# Designing a minibinder for barrier-to-autointegration factor

How do you grip a surface that is largely hydrophobic, with a stretch of exposed backbone at its edge? Nonpolar side chains need partners of matching shape, while backbone groups need hydrogen bonds to replace the water they give up. That is the problem at this site on barrier-to-autointegration factor, a small DNA-binding protein.

Target sequence: MTTSRKHHNFVAEPMGEKPVGSLAGIGEVLGKKVEERGFDKAYVVLGQFLVLKKDDMCGANAKQSRDCFGCLREWCDAFL

Starting binder, 84 residues: SMRDLRRLFRRYYGLDFDDEAELSEFARLLKEESRGADPEIARLASIFMKQYDFYRAASSAKEKRGYIGNMRGIFIALKAVILQ

Co-folded model of the target and the binder:
């Protein structure tokens, strides 16, 4: 399995105020859609990930969800 | 107790992470009230407290903002588990 440059950039530093679009699997189209629903920061997605432990994200296809939660899992291993 | 934890998270539902005094008081209470809690809550509280310690120890505003982001995410998870 290959991880993207976006994935590697995300896991390289703390959460901070990273936009949701900085997560692997969340491109410009999906990012704008989730931002319109009020989910503009990656830390919101982190919160959902820590509780649900599901790879199902509203508005995302299976690949997008898998990429995003794989990114968050690796980030958590590094920083939490 | 879960009753005390729920009261804590209702009181601090809109915790202001930029208010150092408010954050400090919340962290103190979380540490006390999470003792002996359910394993999932204890784990989330433990990683929150680790980030808070790093936040306190950080010397730059950039580093502090990083740890605040981590705490915000964990706080959302804690609210979900404790209040729902």
């Amino acid at each position: 399995m290959t991880t993207s440059r976006k994935h590697h950039n995300f896991v390289a530093e703390p959460m901070g105020e990273k936009p949701v679009g900085s997560l692997a699997g969340i491109g410009e189209v999906l990012g704008k859609k989730v931002e319109e629903r009020g989910f503009d920061k990656a830390y919101v997605v982190l919160g959902q990930f820590l509780v649900l432990k599901k790879d199902d994200m509203c508005g995302a296809n299976a690949k997008q969800s898998r990429d995003c939660f794989g990114c968050l899992r690796e980030w958590c291993d590094a920083f939490l | 107790s879960m009753r005390d934890l729920r009261r804590l998270f209702r009181r601090y539902y809109g915790l202001d992470f930029d208010d150092e005094a408010e954050l400090s008081e919340f962290a103190r209470l979380l540490k006390e009230e999470s003792r002996g809690a359910d394993p999932e809550i204890a784990r989330l509280a433990s990683i929150f407290m680790k980030q808070y310690d790093f936040y306190r120890a950080a010397s730059s505003a950039k580093e502090k903002r990083g740890y605040i982001g981590n705490m915000r995410g964990i706080f959302i998870a804690l609210k979900a588990v404790i209040l729902q």

On the target, the site combines helical residues (Y43, V44, L46, G47, L50, V51, W75 and F79) with the P14–E17 loop and the terminal L80. The binder meets it with helices 3 and 4.

Every structure and binding effect here is computed rather than measured, however plausible it looks. Each mutant is built on, and compared with, the incumbent, meaning the best design up to that point.

## 1. Q51N

Variant Q51N is predicted to behave as a compromised binder. In the starting design, Q51 on binder helix 3 hydrogen-bonds to the backbone of target F79 and rests against L80. Asparagine offers the same amide on a chain one methylene shorter. It loses the hydrogen bond and only grazes L80, which suggests that the amide needs glutamine's reach. Q51 stays.

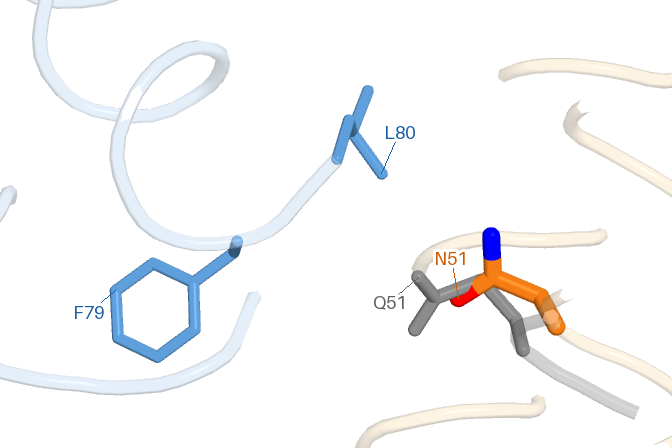
Q51N beside target F79 and L80, with the old side chain in gray, the new one in orange and target residues in blue. Only one of the repeated predictions is pictured each time, with dashes for its possible hydrogen bonds; the discussion ignores those that don't recur across predictions.

## 2. Q51R

Upon Q51R, the complex is predicted to form much less readily. Glutamine's hydrogen bond to target F79 gives way to a binder that cannot be placed reliably at all. Arginine can donate hydrogen bonds, but it is longer and charged, and may not fit beside F79 and L80. With asparagine also losing ground, the position seems to want a neutral amide of a particular length.

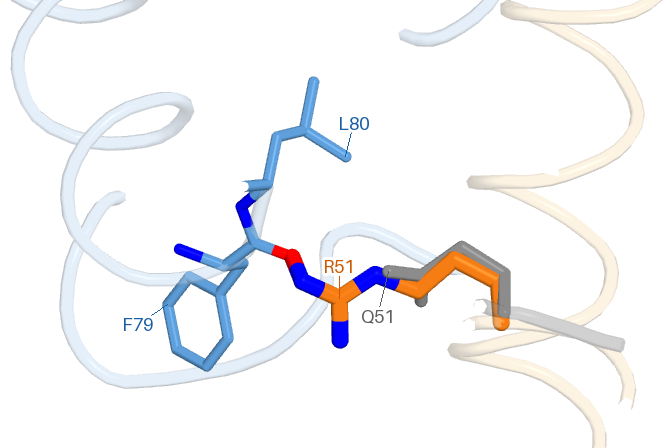
Q51R with target F79 and L80.

## 3. R43W and I47Y

Predicted binding improves after R43W and I47Y, both on binder helix 3. Position 43 only brushes target L50, as either arginine or tryptophan, and Y47 lies against target L80 as isoleucine did. The new contacts appear elsewhere: binder L44 settles against target L50, and binder Y67 and N70 both meet target P14.

The larger rings may seat the binder a little differently across the site, but neither mutation can take the credit alone. Both are carried forward in the new incumbent.

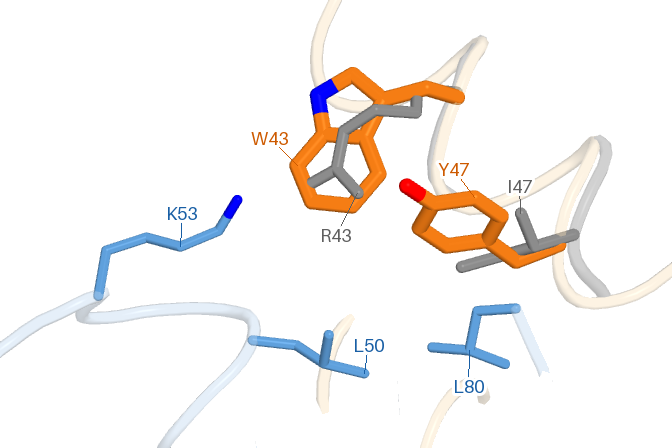
R43W and I47Y with target L50, K53 and L80.

## 4. F54K

The F54K variant is predicted to be about as good a binder as the incumbent. F54, on binder helix 3, has no lasting contact with the target, and lysine just skims target F79. A salt bridge also appears between binder E40 and target K53, without a clear benefit, perhaps because water competes well for exposed charges. The incumbent keeps F54.

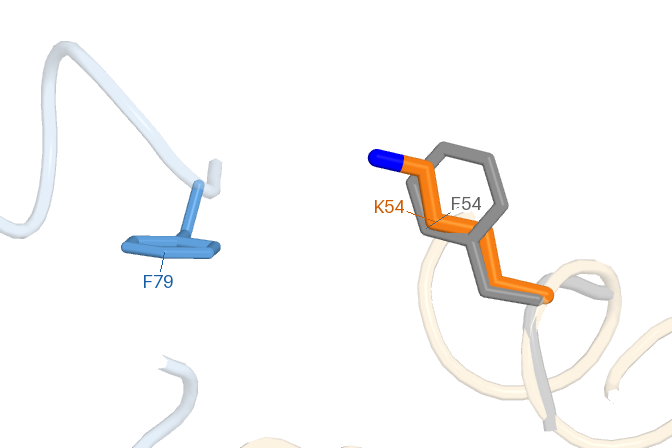
F54K near target F79.

## 5. G69Q

With G69Q, the binder is expected to engage the target far less readily. G69 on binder helix 4 lightly touches target M15, G16 and Y43, whereas the glutamine mutant has no dependable bound arrangement. Light contact from a glycine need not mean spare room. More likely, the lack of a side chain is what lets the helix come this close to the target loop. Glycine stays.

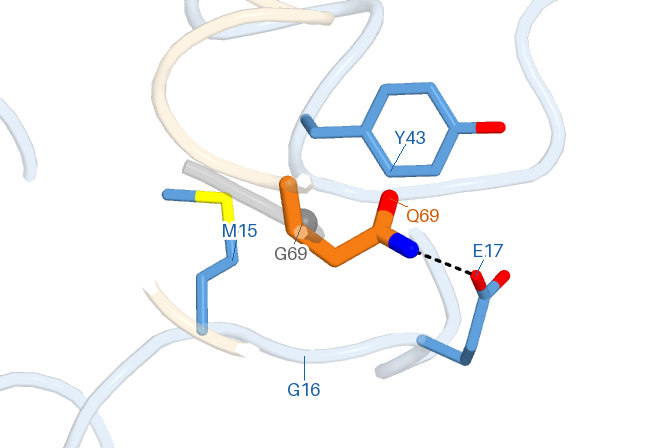
G69Q with target M15, G16, E17 and Y43.

## 6. I76M

Variant I76M behaves in the prediction as a severely compromised binder. I76, on binder helix 4, nestles against target Y43, V44 and G47. Methionine keeps Y43 and V44 but loses G47. A glycine leaves a shallow hollow on a helix surface, and branched isoleucine probably fills this one better than a slender, flexible chain does. The mutation is dropped.

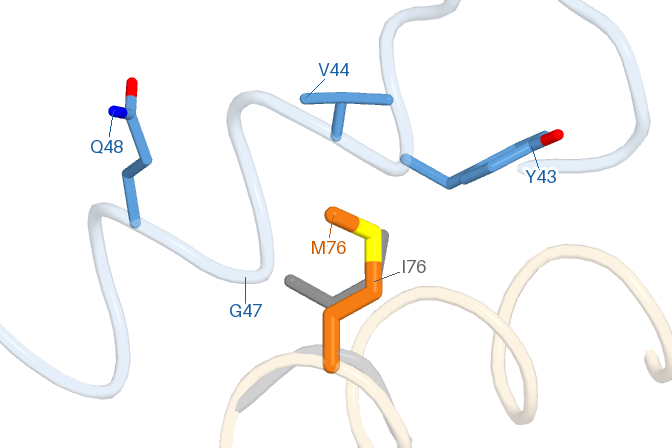
I76M with target Y43, V44, G47 and Q48.

## 7. I76H

Upon I76H, the modelled complex forms far less readily. No trustworthy binding mode remains to replace isoleucine's contacts with target Y43, V44 and G47. Histidine is flat and polar, so it plausibly mismatches both the shape and the chemistry of this patch. Taken with methionine, it points to compact, branched hydrophobic bulk at binder position 76, and I76 is retained.

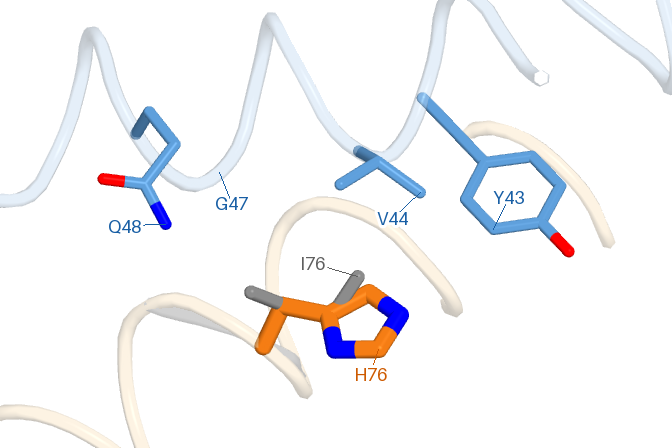
I76H with target Y43, V44, G47 and Q48.

## 8. N70Y

Predicted binding deteriorates sharply after N70Y. N70 on binder helix 4 does two jobs, fitting against target P14 and W75 while hydrogen-bonding to the backbone of M15. With tyrosine, the binder's position becomes uncertain. An aromatic ring might seem a natural partner for proline and tryptophan, but it removes the amide and is probably too large for the space. N70 stays.

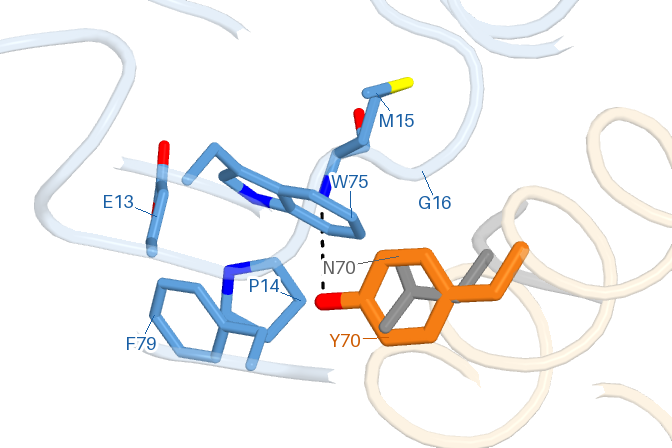
N70Y with target E13, P14, M15, G16, W75 and F79.

## 9. G66D

The G66D variant is predicted to be a much worse binder than the incumbent. G66 on binder helix 4 forms a backbone-to-backbone hydrogen bond with target G16, and the aspartate mutant yields no convincing complex. Aspartate has the same backbone groups, so the likely trouble is its side chain, which could obstruct the close approach and put a charge where water cannot easily reach it. G66 is kept.

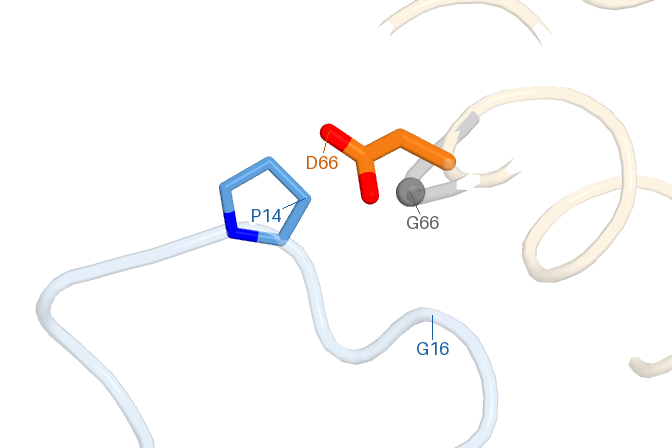
G66D with target P14 and G16.

## 10. Y47L

Carrying Y47L, the binder is expected to bind the target much less readily. Leucine on binder helix 3 still contacts target L80, but binder Y67 and N70 lose their packing against target P14.

Those contacts were also absent with the original isoleucine. Since W43 is still present here, the comparison suggests that the tyrosine helps hold the binder in an orientation that reaches P14, something neither aliphatic residue does. Y47 stays.

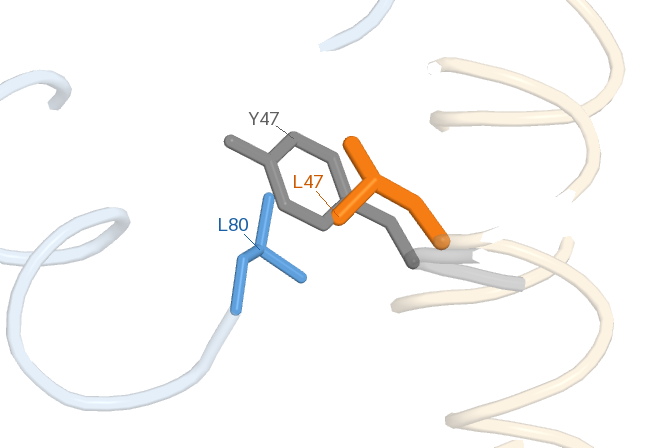
Y47L beside target L80.

## 11. D18E

Variant D18E is predicted to behave as an improved binder. Position 18 lies in a binder loop, and neither aspartate nor glutamate makes a persistent contact with the target. The mutation keeps the negative charge and adds a methylene. An effect on the binder's own loop is conceivable, but the contacts do not explain the gain. E18 joins W43 and Y47 in the incumbent.

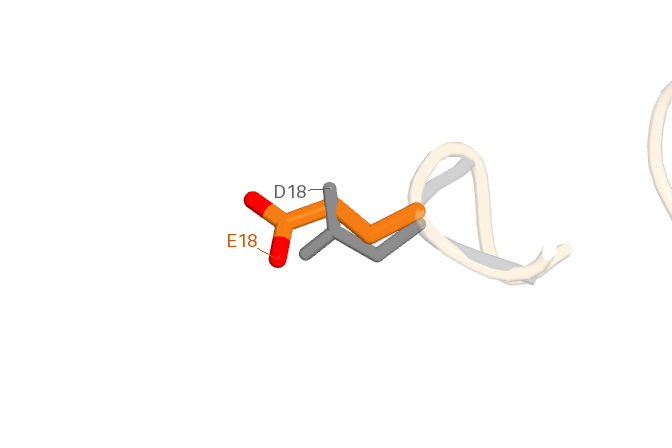
D18E, with no target residue close enough to be drawn.

## 12. L44M

Upon L44M, the complex is computed to form much less readily. L44 on binder helix 3 sits against target L50, while methionine finds no stable contact with the target. As at position 76, hydrophobicity alone seems insufficient. Leucine's forked end probably presents a better surface to L50, with less flexibility to give up on binding. L44 is retained.

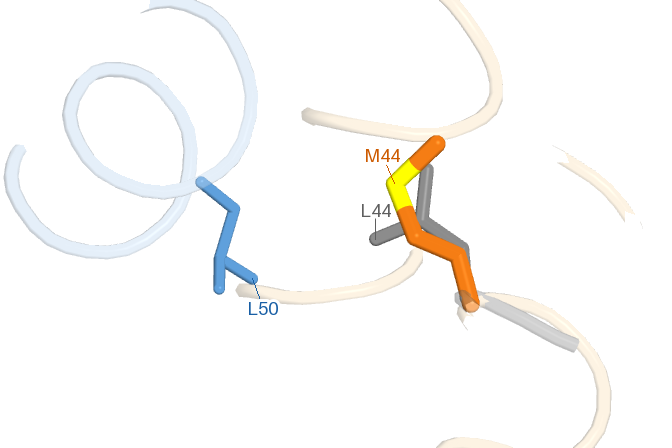
L44M beside target L50.

## 13. R72K

Predicted binding remains comparable after R72K. R72 on binder helix 4 forms a salt bridge with target E17 and lies against Y43, and lysine does both as well. What appears to count is a positive charge on a long aliphatic stem, with no special need for arginine's guanidinium group. With no clear advantage to lysine, the incumbent keeps R72.

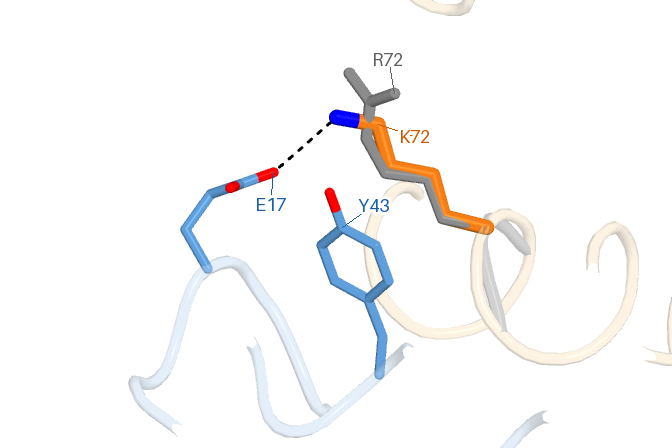
R72K with target E17 and Y43.

## 14. E40L and F54L

The variant with E40L and F54L is predicted to be a far worse binder than the incumbent. Both positions are on binder helix 3. E40 has glancing contacts with target L50, V51 and K53, which leucine does not maintain, and position 54 stays out of regular contact with either side chain.

Losing an acid near K53 could matter, as could altered packing within the binder, but the two mutations cannot be separated here. Neither is kept.

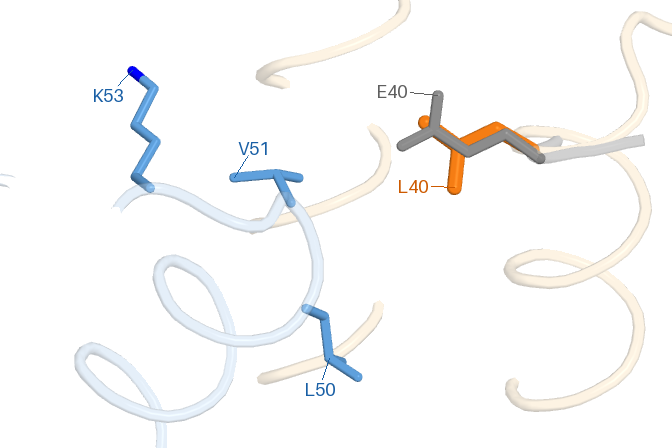
E40L with target L50, V51 and K53.

## 15. Y67W

With Y67W, the binder is expected to bind the target more readily. Y67 on binder helix 4 leans on target P14. Tryptophan preserves that contact and also reaches target F79. Aromatic faces pair well with proline rings, and the larger indole seems able to span the gap from the loop to the phenylalanine, covering more nonpolar surface. W67 is carried forward.

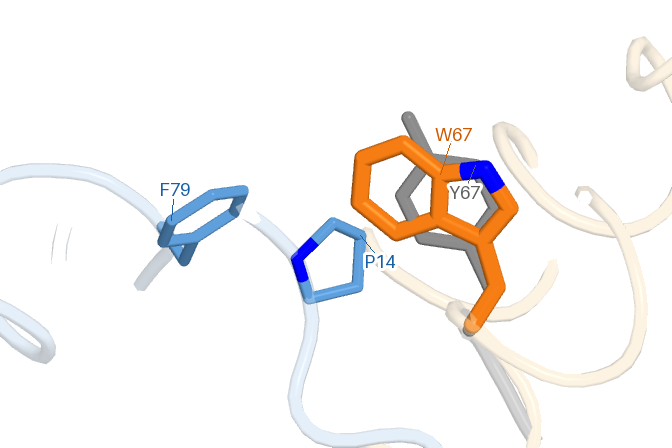
Y67W with target P14 and F79.

## 16. G73F

Variant G73F is predicted to behave as a badly compromised binder. G73 on binder helix 4 makes faint contact with target Y43, L46, G47 and L50. With phenylalanine there, no credible docked structure emerges. The surroundings are hydrophobic, but the two helices probably pass too closely to admit a ring, much as position 69 seems to lack room for glutamine. G73 stays.

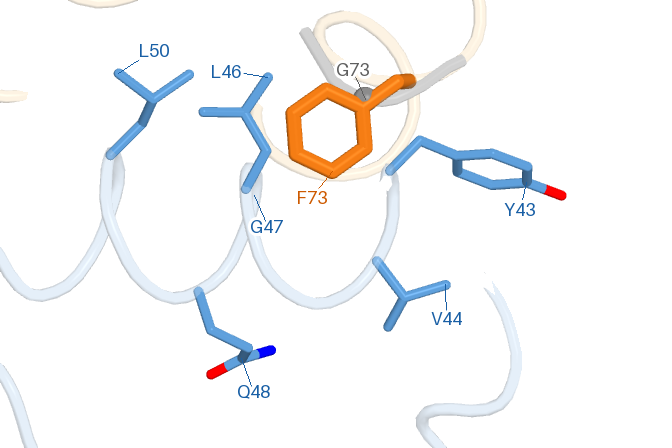
G73F with target Y43, V44, L46, G47, Q48 and L50.

## 17. E40D

Upon E40D, the complex is predicted to form far less readily. In this incumbent, E40 on binder helix 3 only grazes target V51, and the shorter aspartate loses even that. So small a contact hardly explains so large an effect.

Charge alone is evidently not enough. Glutamate's reach may matter, which would also fit the mutant containing E40L, or aspartate may simply support the helix less well. E40 is retained.

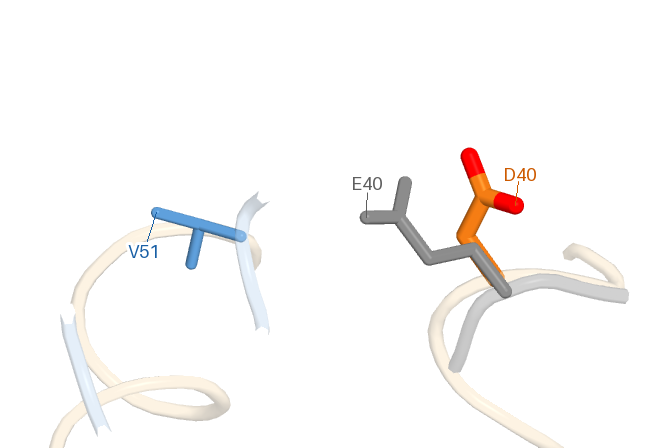
E40D near target V51.

## What this target wants from a binder

The best design overall is mutant 15, which carries D18E, R43W, I47Y and Y67W. It is predicted to bind far better than the starting design, and its interface is modelled with confidence.

Final sequence: SMRDLRRLFRRYYGLDFEDEAELSEFARLLKEESRGADPEIAWLASYFMKQYDFYRAASSAKEKRGWIGNMRGIFIALKAVILQ

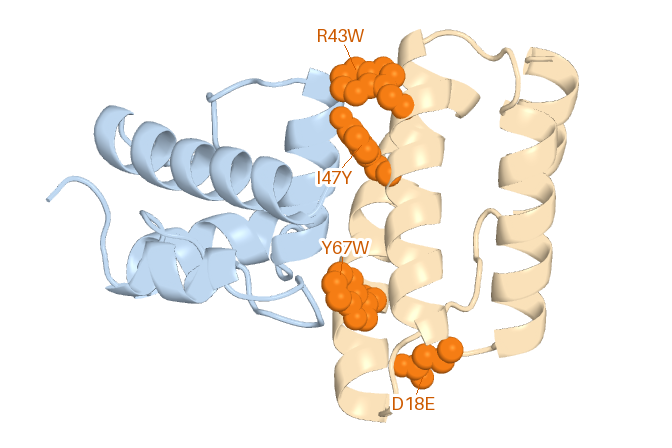
The whole final complex, with the target in pale blue, the binder in pale orange and side chains that differ from the start as orange spheres.

The predictions favor closely fitted nonpolar contacts. Branched side chains suit binder L44, against target L50, and binder I76, against target Y43, V44 and G47. Aromatics suit binder Y47, on target L80, and binder W67, across target P14 and F79. Binder I74 also meets target L80, and binder A77 meets target G47 and L50, though neither is varied here.

For the polar contacts, the predictions favor amides of the right length: binder Q51 for the backbone of target F79, and binder N70 for that of target M15. Binder position 72 takes either arginine or lysine opposite target E17. Glutamate is preferred at binder positions 18 and 40, for reasons the contacts leave open, and W43 has no demonstrated benefit of its own.

Along helix 4, the predictions favor keeping G66, G69 and G73, apparently so the binder can lie close to the target. The changes they warn against are adding bulk at those glycines or at N70, resizing Q51, replacing Y47 with leucine, and assuming that methionine can stand in for a well-fitted leucine or isoleucine.